Interviewer: What is the target, and where is its site?

Designer: It is FlgD, the basal-body rod modification protein from Rhodobacterales. The site combines several helices with strands and loops near the C-terminus. Every structure and binding effect here is computed, and none is measured.

Interviewer: The target sequence is: MTTPVTGTNPTSSSVFTSSSGGSSASGITSDFETFLRLLTTQATNQDPLEPLDSTEYASQLAQFSMVEQQVQGNELLQGLQSQLALSAMSTVTQWVGLEARAPVAGYFDGATPIVVSPNPDETADDVRLVIEDSEGNVVNDLRLPVSTDNYEWDGRDSDGDLVAVGNYTFSLENYRNEEVLTKSTPEVYGRIRETQFVNNEVVLIMDGGSAINSTDVTALRDPAA

The starting minibinder is: MPRRDVQALFLYDKEGDTFVFMLMYRDDDGEIIIRKYRFPPEELPEGLEEFQEEFERLRREAR

The two are predicted to dock like this:
Amino acid sequence: MTTPVTGTNPTSSSVFTSSSGGSSASGITSDFETFLRLLTTQATNQDPLEPLDSTEYASQLAQFSMVEQQVQGNELLQGLQSQLALSAMSTVTQWVGLEARAPVAGYFDGATPIVVSPNPDETADDVRLVIEDSEGNVVNDLRLPVSTDNYEWDGRDSDGDLVAVGNYTFSLENYRNEEVLTKSTPEVYGRIRETQFVNNEVVLIMDGGSAINSTDVTALRDPAA
Amino acid sequence: MPRRDVQALFLYDKEGDTFVFMLMYRDDDGEIIIRKYRFPPEELPEGLEEFQEEFERLRREAR
């Protein structure tokens, strides 16, 4: 043994600790990675484990945080993104079988009403729910109250006939003084069929086959009995 | 004695190039409501501080 390799490695680490009076890109990146790794650990412990006290960690990082904007797109940041998505899978998998509220096409199964959660423009005096089939044909055009109250669509077209089983697109048209103000996509409730990990993102597959990012969900509930 | 009326979930939205911090809590009707806080990576320390304040506020209200 011509060199005491063991002594050299610990000495290098001690030297970094000893030079705490200066800032460097390596030091900032290492502290940022440590913080994000701890954040990932917190996410995986959401079941009965004690929450991480992120106030202490946020305060520690605030002293270092503004030095290096160039860590964006860094391999460490991309590794964290992957770790967050994997950690989130354990929680989001528990959403399977629940109904998610999201701005997405609604699936009509032939019997179960589709629940729509409208968000009218606050200046609107008239609101219409426009419902289209997968070919873009309008099957119904309904006047709704200017309200955020849920609306249950029974799957009937403007003639009162049941529409085909399939996916339907919902649009909310806001009017004032008989002029169109805005059009928006209202949120609908749909059952989550499965979760997938795709391109480091957690994707939900809904009844009817629509796919949404888990980050698009705004509410969860038990399906109707 | 669990104190898990409010939960957090941390994700990254590649299209928006933002971290998405999801704060989940049950409303009076038993529905789980999800509040989302979006931060680009360079704003993460301040974003986490803001998120933590909201998390603690909702935990106090859930009592």

Each step makes replacements in the running best binder. What happens with Gln7 to Leu, Val20 to Glu, Phe21 to Trp and Leu44 to Val?

Designer: Gln7 grazes target Gln46, while the other three rest against target Thr215, Leu39 and Phe35, respectively. The variant is predicted to bind far more weakly, with no reliable pose. Burying a charge at position 20 may hurt, but no replacement is isolated.

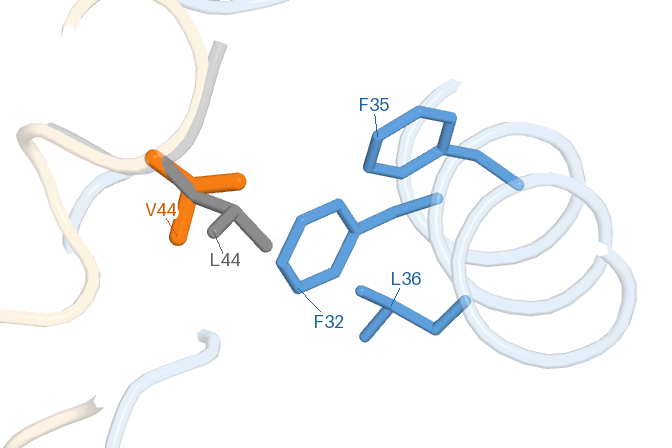
Leu44 to Val, overlaid on the earlier pose, with the old side chain gray, the new one orange, and target Phe32, Phe35 and Leu36 blue. Dashes in these pictures mark polar contacts in a single prediction; only those that persist from model to model count as bonds in the text.

Interviewer: What about Leu9 to Pro, Glu15 to Lys, Pro41 to Leu and Leu48 to Met?

Designer: On the target, Leu9 meets Ala88, Thr91 and Trp95, Glu15 brushes Glu201, Pro41 meets Leu77, and Leu48 covers Phe35 and Ala58. This design is predicted to bind far more weakly. The pose shifts, and positions 9 and 48 lose steady contact. Proline, lacking a backbone NH, plausibly disrupts the first strand.

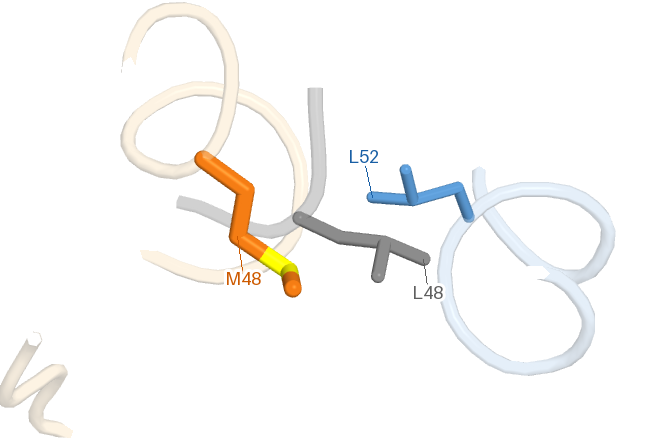
Leu48 to Met near target Leu52, with the old binder overlaid on the new pose.

Interviewer: And Arg4 to Asn with Phe19 to Tyr?

Designer: Arg4 has no steady contact, while Phe19, on the second strand, lies against target Leu77, Leu80 and Leu84. Predicted binding is about the same. In a shifted pose, Tyr19 trades Leu77 for target Gln81, and keeping an aromatic ring probably suffices.

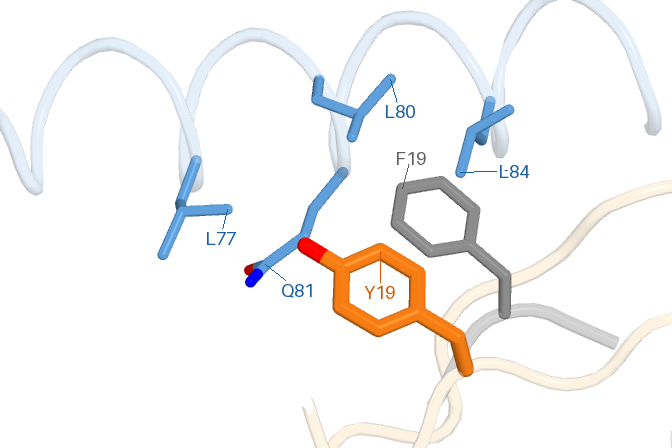
Phe19 to Tyr beside target Leu77, Leu80, Gln81 and Leu84.

Interviewer: How about Ile32 to Phe and Leu48 to Phe?

Designer: Ile32, on the third strand, touches target Leu220 and pairs with its backbone; helical Leu48 covers target Phe35 and Ala58. The pair is predicted to bind far more weakly. Both rings find contacts, but the backbone bond disappears, as do binder Glu31's bonds to target Arg101 and Tyr189. Extra bulk may pry the strands apart.

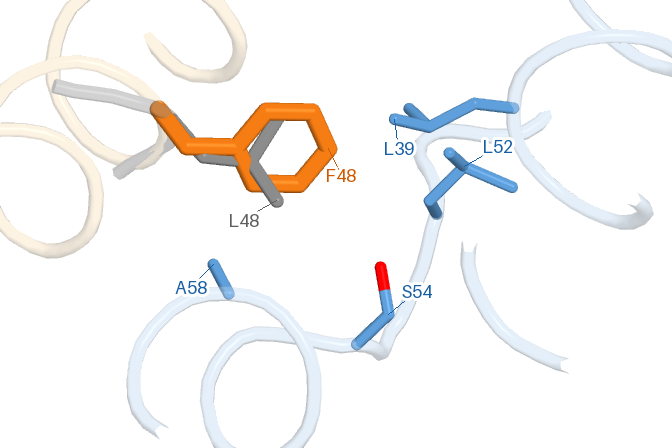
Leu48 to Phe near target Leu39 and Leu52, with the old binder overlaid on the new pose.

Interviewer: What do Met24 to Leu and Gln52 to Phe do?

Designer: Met24 leans on target Trp95, and Gln52 hydrogen-bonds to target Ser54. The result is predicted to bind about as tightly. Leu24 keeps Trp95, while Phe52 reaches target Leu39 and Tyr57, perhaps offsetting the lost bond.

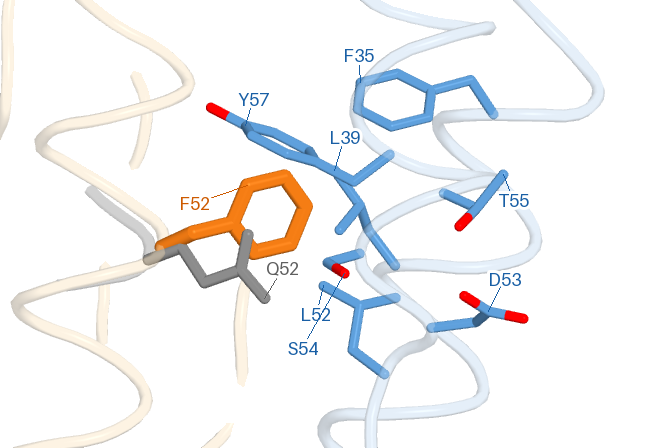
Gln52 to Phe near target Leu39, Ser54 and Tyr57.

Interviewer: Take Tyr12 to His, Met22 to Asp, Lys36 to His and Glu42 to Thr.

Designer: Tyr12 touches target Gln81, Met22 skims target Trp95 and Val217, Lys36 hydrogen-bonds to target Thr215's backbone, and Glu42 has no steady partner. This version is predicted to bind far more weakly. No dependable pose emerges, though aspartate in the largely nonpolar surroundings of position 22 is a suspect.

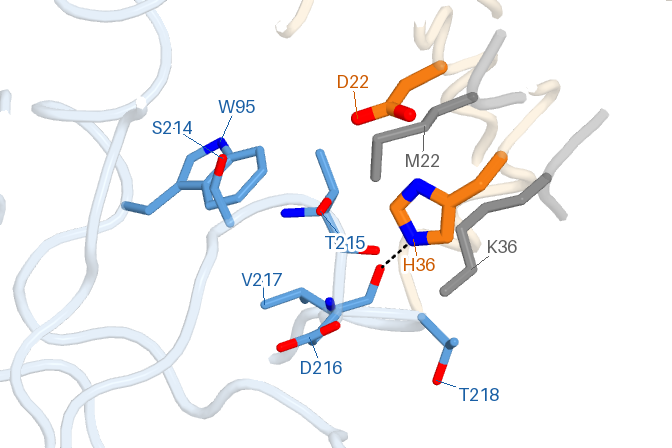
Lys36 to His and Met22 to Asp near target Trp95, Thr215 and Val217.

Interviewer: And Arg4 to His with Glu42 to Asn?

Designer: Neither loop residue holds a target contact, and predicted binding is essentially unchanged. The new residues hold none either, which likely explains the tolerance.

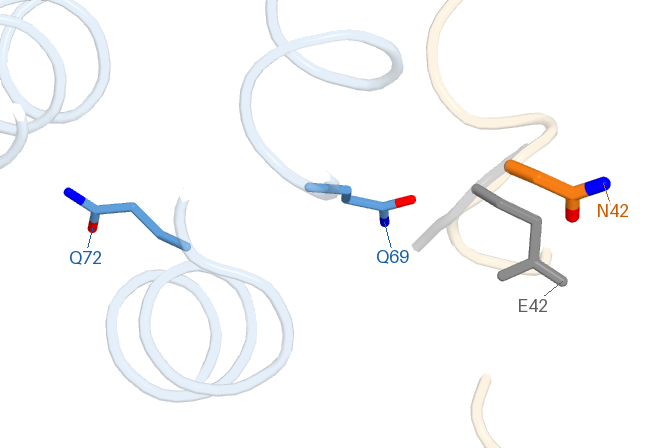
Glu42 to Asn with target Gln69 and Gln72.

Interviewer: What about Leu11 to Tyr, Arg38 to Asn, Glu42 to Asp and Leu48 to Glu?

Designer: Leu11 sits against target Ala88 and Thr215, Arg38 grazes that threonine, Glu42 is free, and Leu48 covers target Phe35 and Ala58. The variant is predicted to bind far more weakly and cannot be placed confidently. Crowding at position 11 or a charge against Phe35 could be responsible.

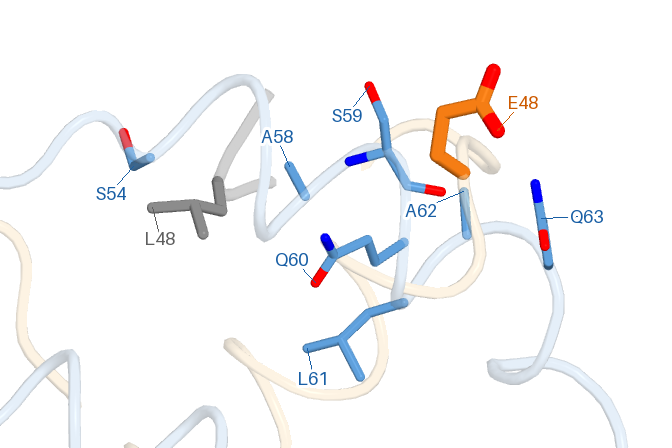
Leu48 to Glu, overlaid on the earlier pose, near target Ala58, Leu61 and Ala62.

Interviewer: Consider Arg4 to Tyr, Leu9 to Arg, Arg38 to Glu and Leu44 to Pro.

Designer: The two arginines make little or no contact, but Leu9 meets target Ala88, Thr91 and Trp95, and Leu44 meets target Phe35. This one is predicted to bind far more weakly, without a trustworthy pose. Charge in a nonpolar patch and proline in the helix are both plausible causes.

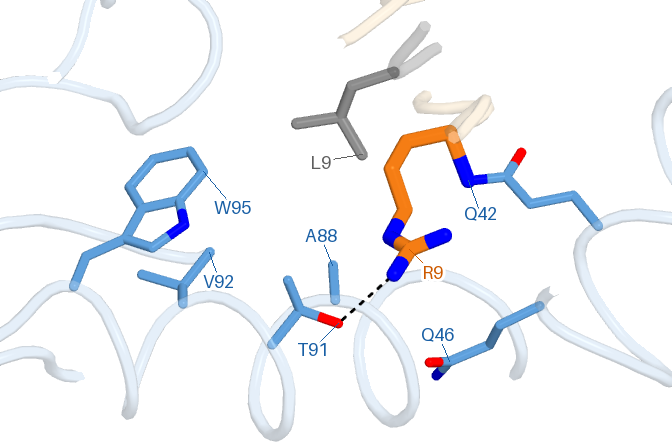
Leu9 to Arg near target Ala88, Thr91, Val92 and Trp95.

Interviewer: How do Asp5 to Glu and Phe55 to Arg fare?

Designer: Neither old residue steadily touches the target. The design is predicted to bind more tightly and becomes the running best, carrying both replacements forward. Arg55 brushes target Asp53 and Thr55. The pose shifts: binder Phe10 leaves target Leu39 for Ser54 and Ala58, and binder Lys14 loses its hydrogen bonds. Positive charge near Asp53 may help, but the contacts don't clearly explain the gain.

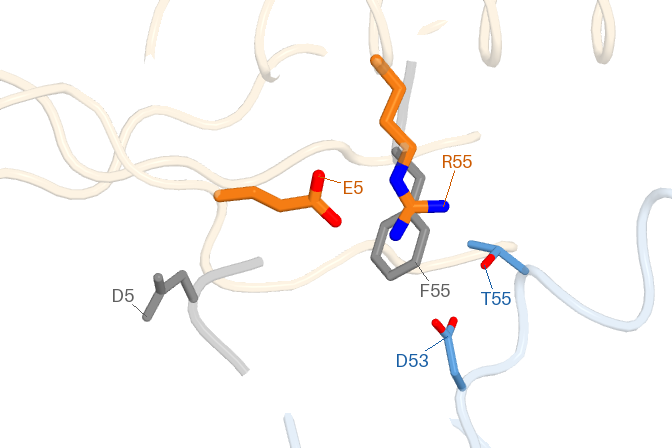
Phe55 to Arg and Asp5 to Glu, with target Asp53 and Thr55.

Interviewer: What about Leu9 to Phe, Asp13 to His, Lys36 to Leu and Pro41 to Leu?

Designer: On the target, Leu9 now meets Ala88 and Thr91, Asp13 lies near the like-charged Glu201, Lys36 bonds to Thr215's backbone, and Pro41 grazes Met66. The variant is predicted to bind far more weakly, with no reliable pose. Leucine cannot make lysine's hydrogen bond, and phenylalanine may crowd position 9.

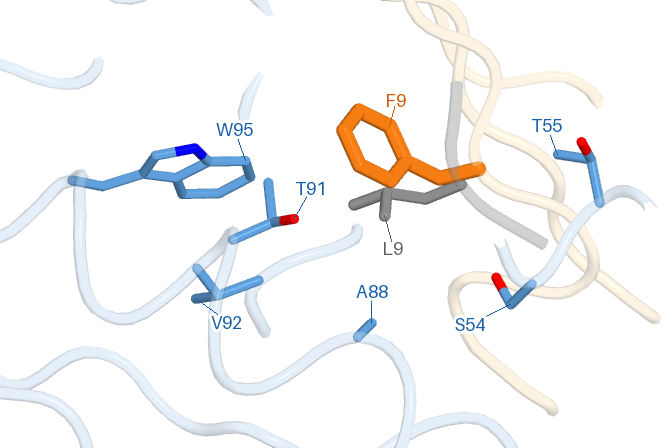
Leu9 to Phe, overlaid on the earlier pose, near target Ala88, Thr91 and Trp95.

Interviewer: And Ala8 to Pro, Glu15 to Arg, Met24 to Leu and Gln52 to Glu?

Designer: Ala8 skims target Asp53 and Thr55, Met24 leans on target Trp95, and the other two currently lack steady contacts. This combination is predicted to bind more tightly, so all four join the running best. In a shifted pose, Arg15 lies against target Asn213, hydrogen-bonds to Thr215 and forms a salt bridge with Asp216. Leu24 keeps Trp95, while Pro8 and Glu52 make only glancing contact. Binder Lys14 regains its bonds to target Asn199 and Glu201, and binder Phe10 loses its recent contacts. Reversing the loop's charge beside acidic target residues is a likely contributor, though it isn't tested alone.

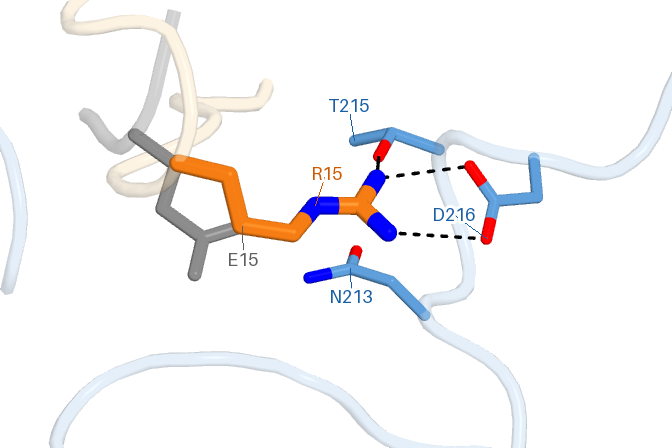
Glu15 to Arg beside target Asn213, Thr215 and Asp216.

Interviewer: What comes of Leu9 to Val, Phe10 to His, Val20 to Ala and Lys36 to Ala?

Designer: The first three meet the target's Trp95 patch, Leu39 and Thr215, respectively. Lys36 now bonds to the backbone of target Thr215, Asp216 and Val217. The design is predicted to bind far more weakly and has no convincing pose. Smaller or more polar side chains probably sacrifice packing, and alanine cannot supply those bonds.

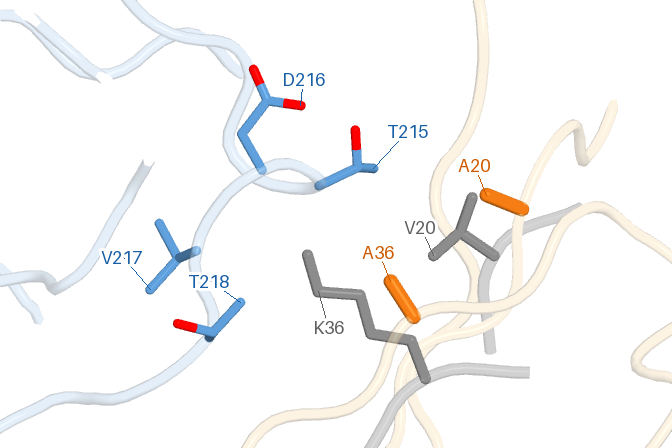
Lys36 to Ala and Val20 to Ala, overlaid on the earlier pose, beside target Thr215 through Thr218.

Interviewer: How about Arg15 to Tyr with Phe19 to Gly?

Designer: Arg15 holds target Asn213, Thr215 and Asp216, and Phe19 covers target Leu80 and Leu84. With both replaced, the binder is predicted to bind far more weakly, and its placement is uncertain. Losing the charge or the ring could matter, and glycine may loosen the strand.

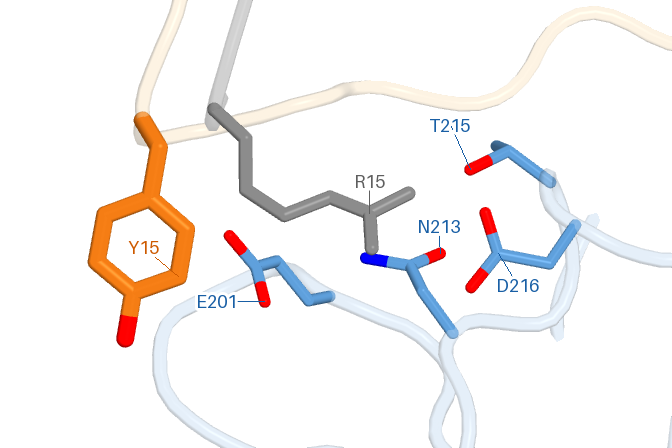
Arg15 to Tyr near target Glu201, Asn213, Thr215 and Asp216.

Interviewer: And Arg15 to His with Lys36 to Gln?

Designer: Both old residues grip the target around Thr215 and Asp216. The variant is predicted to bind more weakly. His15 has no steady contact, and Gln36 bonds to the backbone of target Thr215 and Val217 but not Asp216. Binder Glu31 also loses its salt bridge. This stretch seems to prefer long, positive side chains, though the two effects aren't separated.

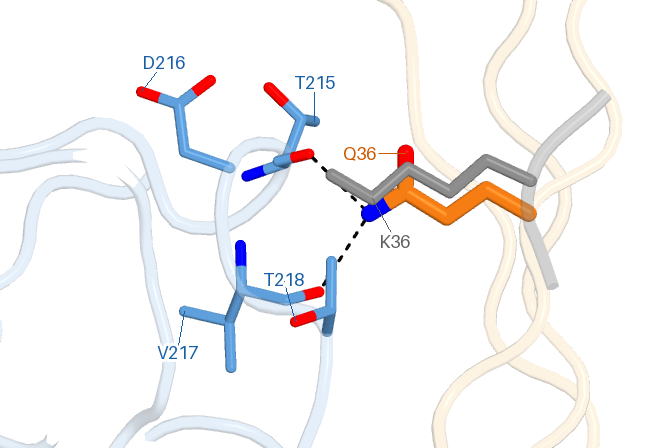
Lys36 to Gln beside target Thr215, Asp216, Val217 and Thr218.

Interviewer: What do Lys14 to Arg and Pro45 to Val do?

Designer: Lys14 hydrogen-bonds to target Asn199 and Glu201, and Pro45 touches target Ala62. Predicted binding stays about level. Arg14 keeps the bonds involving backbone atoms, and Val45 meets target Leu61 and Glu68, so the contacts are probably comparable.

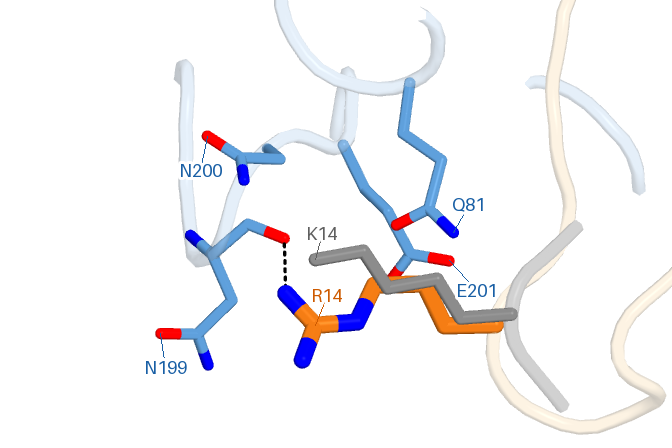
Lys14 to Arg near target Asn199, Asn200 and Glu201.

Interviewer: And Lys14 to Arg with Glu52 to Phe?

Designer: Lys14 has those same partners, and Glu52 grazes target Gln42. This design is predicted to bind about as tightly as the running best. Arg14 again holds Asn199 and Glu201, while Phe52 finds no steady partner, suggesting that position 52 contributes little.

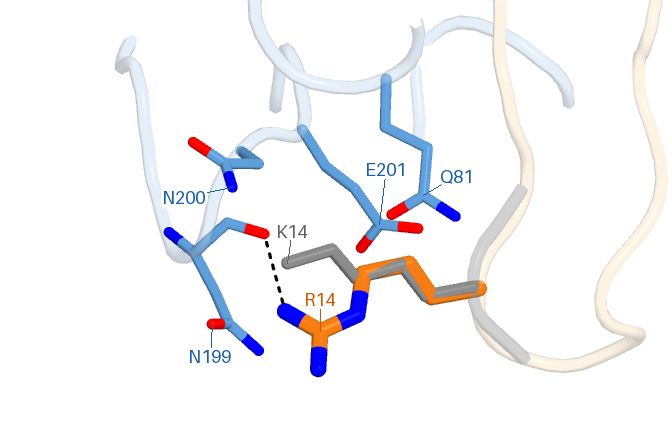
Lys14 to Arg with target Gln81, Asn199 and Glu201.

Interviewer: Which design is best overall?

Designer: The one carrying Asp5 to Glu, Ala8 to Pro, Glu15 to Arg, Met24 to Leu, Gln52 to Glu and Phe55 to Arg. It is predicted to bind far more tightly than the start, with a confidently modelled interface.

Its sequence is: MPRREVQPLFLYDKRGDTFVFMLLYRDDDGEIIIRKYRFPPEELPEGLEEFEEERERLRREAR

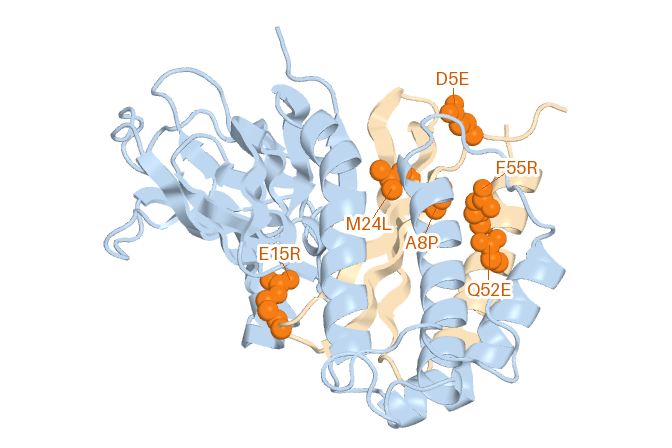
The whole final complex, with the target pale blue, the binder pale orange and side chains that differ from the start as orange spheres.

Interviewer: What does this target want from a binder?

Designer: The predictions favor nonpolar side chains against its helices: binder Leu9, Leu11 and Leu24 around target Ala88 and Trp95, an aromatic ring at position 19 on target Leu80 and Leu84, and binder Leu44 and Leu48 on target Phe35. They also favor strand pairing, with binder Ile32 and Ile34 bonded to the backbone of target Leu220 and Thr218, and binder Glu31 bridging to target Arg101.

Long, positive side chains suit binder positions 14, 15 and 36, near target Glu201 and Asp216, and either lysine or arginine serves at 14. Binder positions 4, 42 and 52 appear tolerant.

Because replacements always come in groups, the warnings are inferences. The predictions lean against putting charges in the nonpolar patches, adding bulk at position 32, placing proline at 9 or 44, and stripping the side chains at 19 and 36.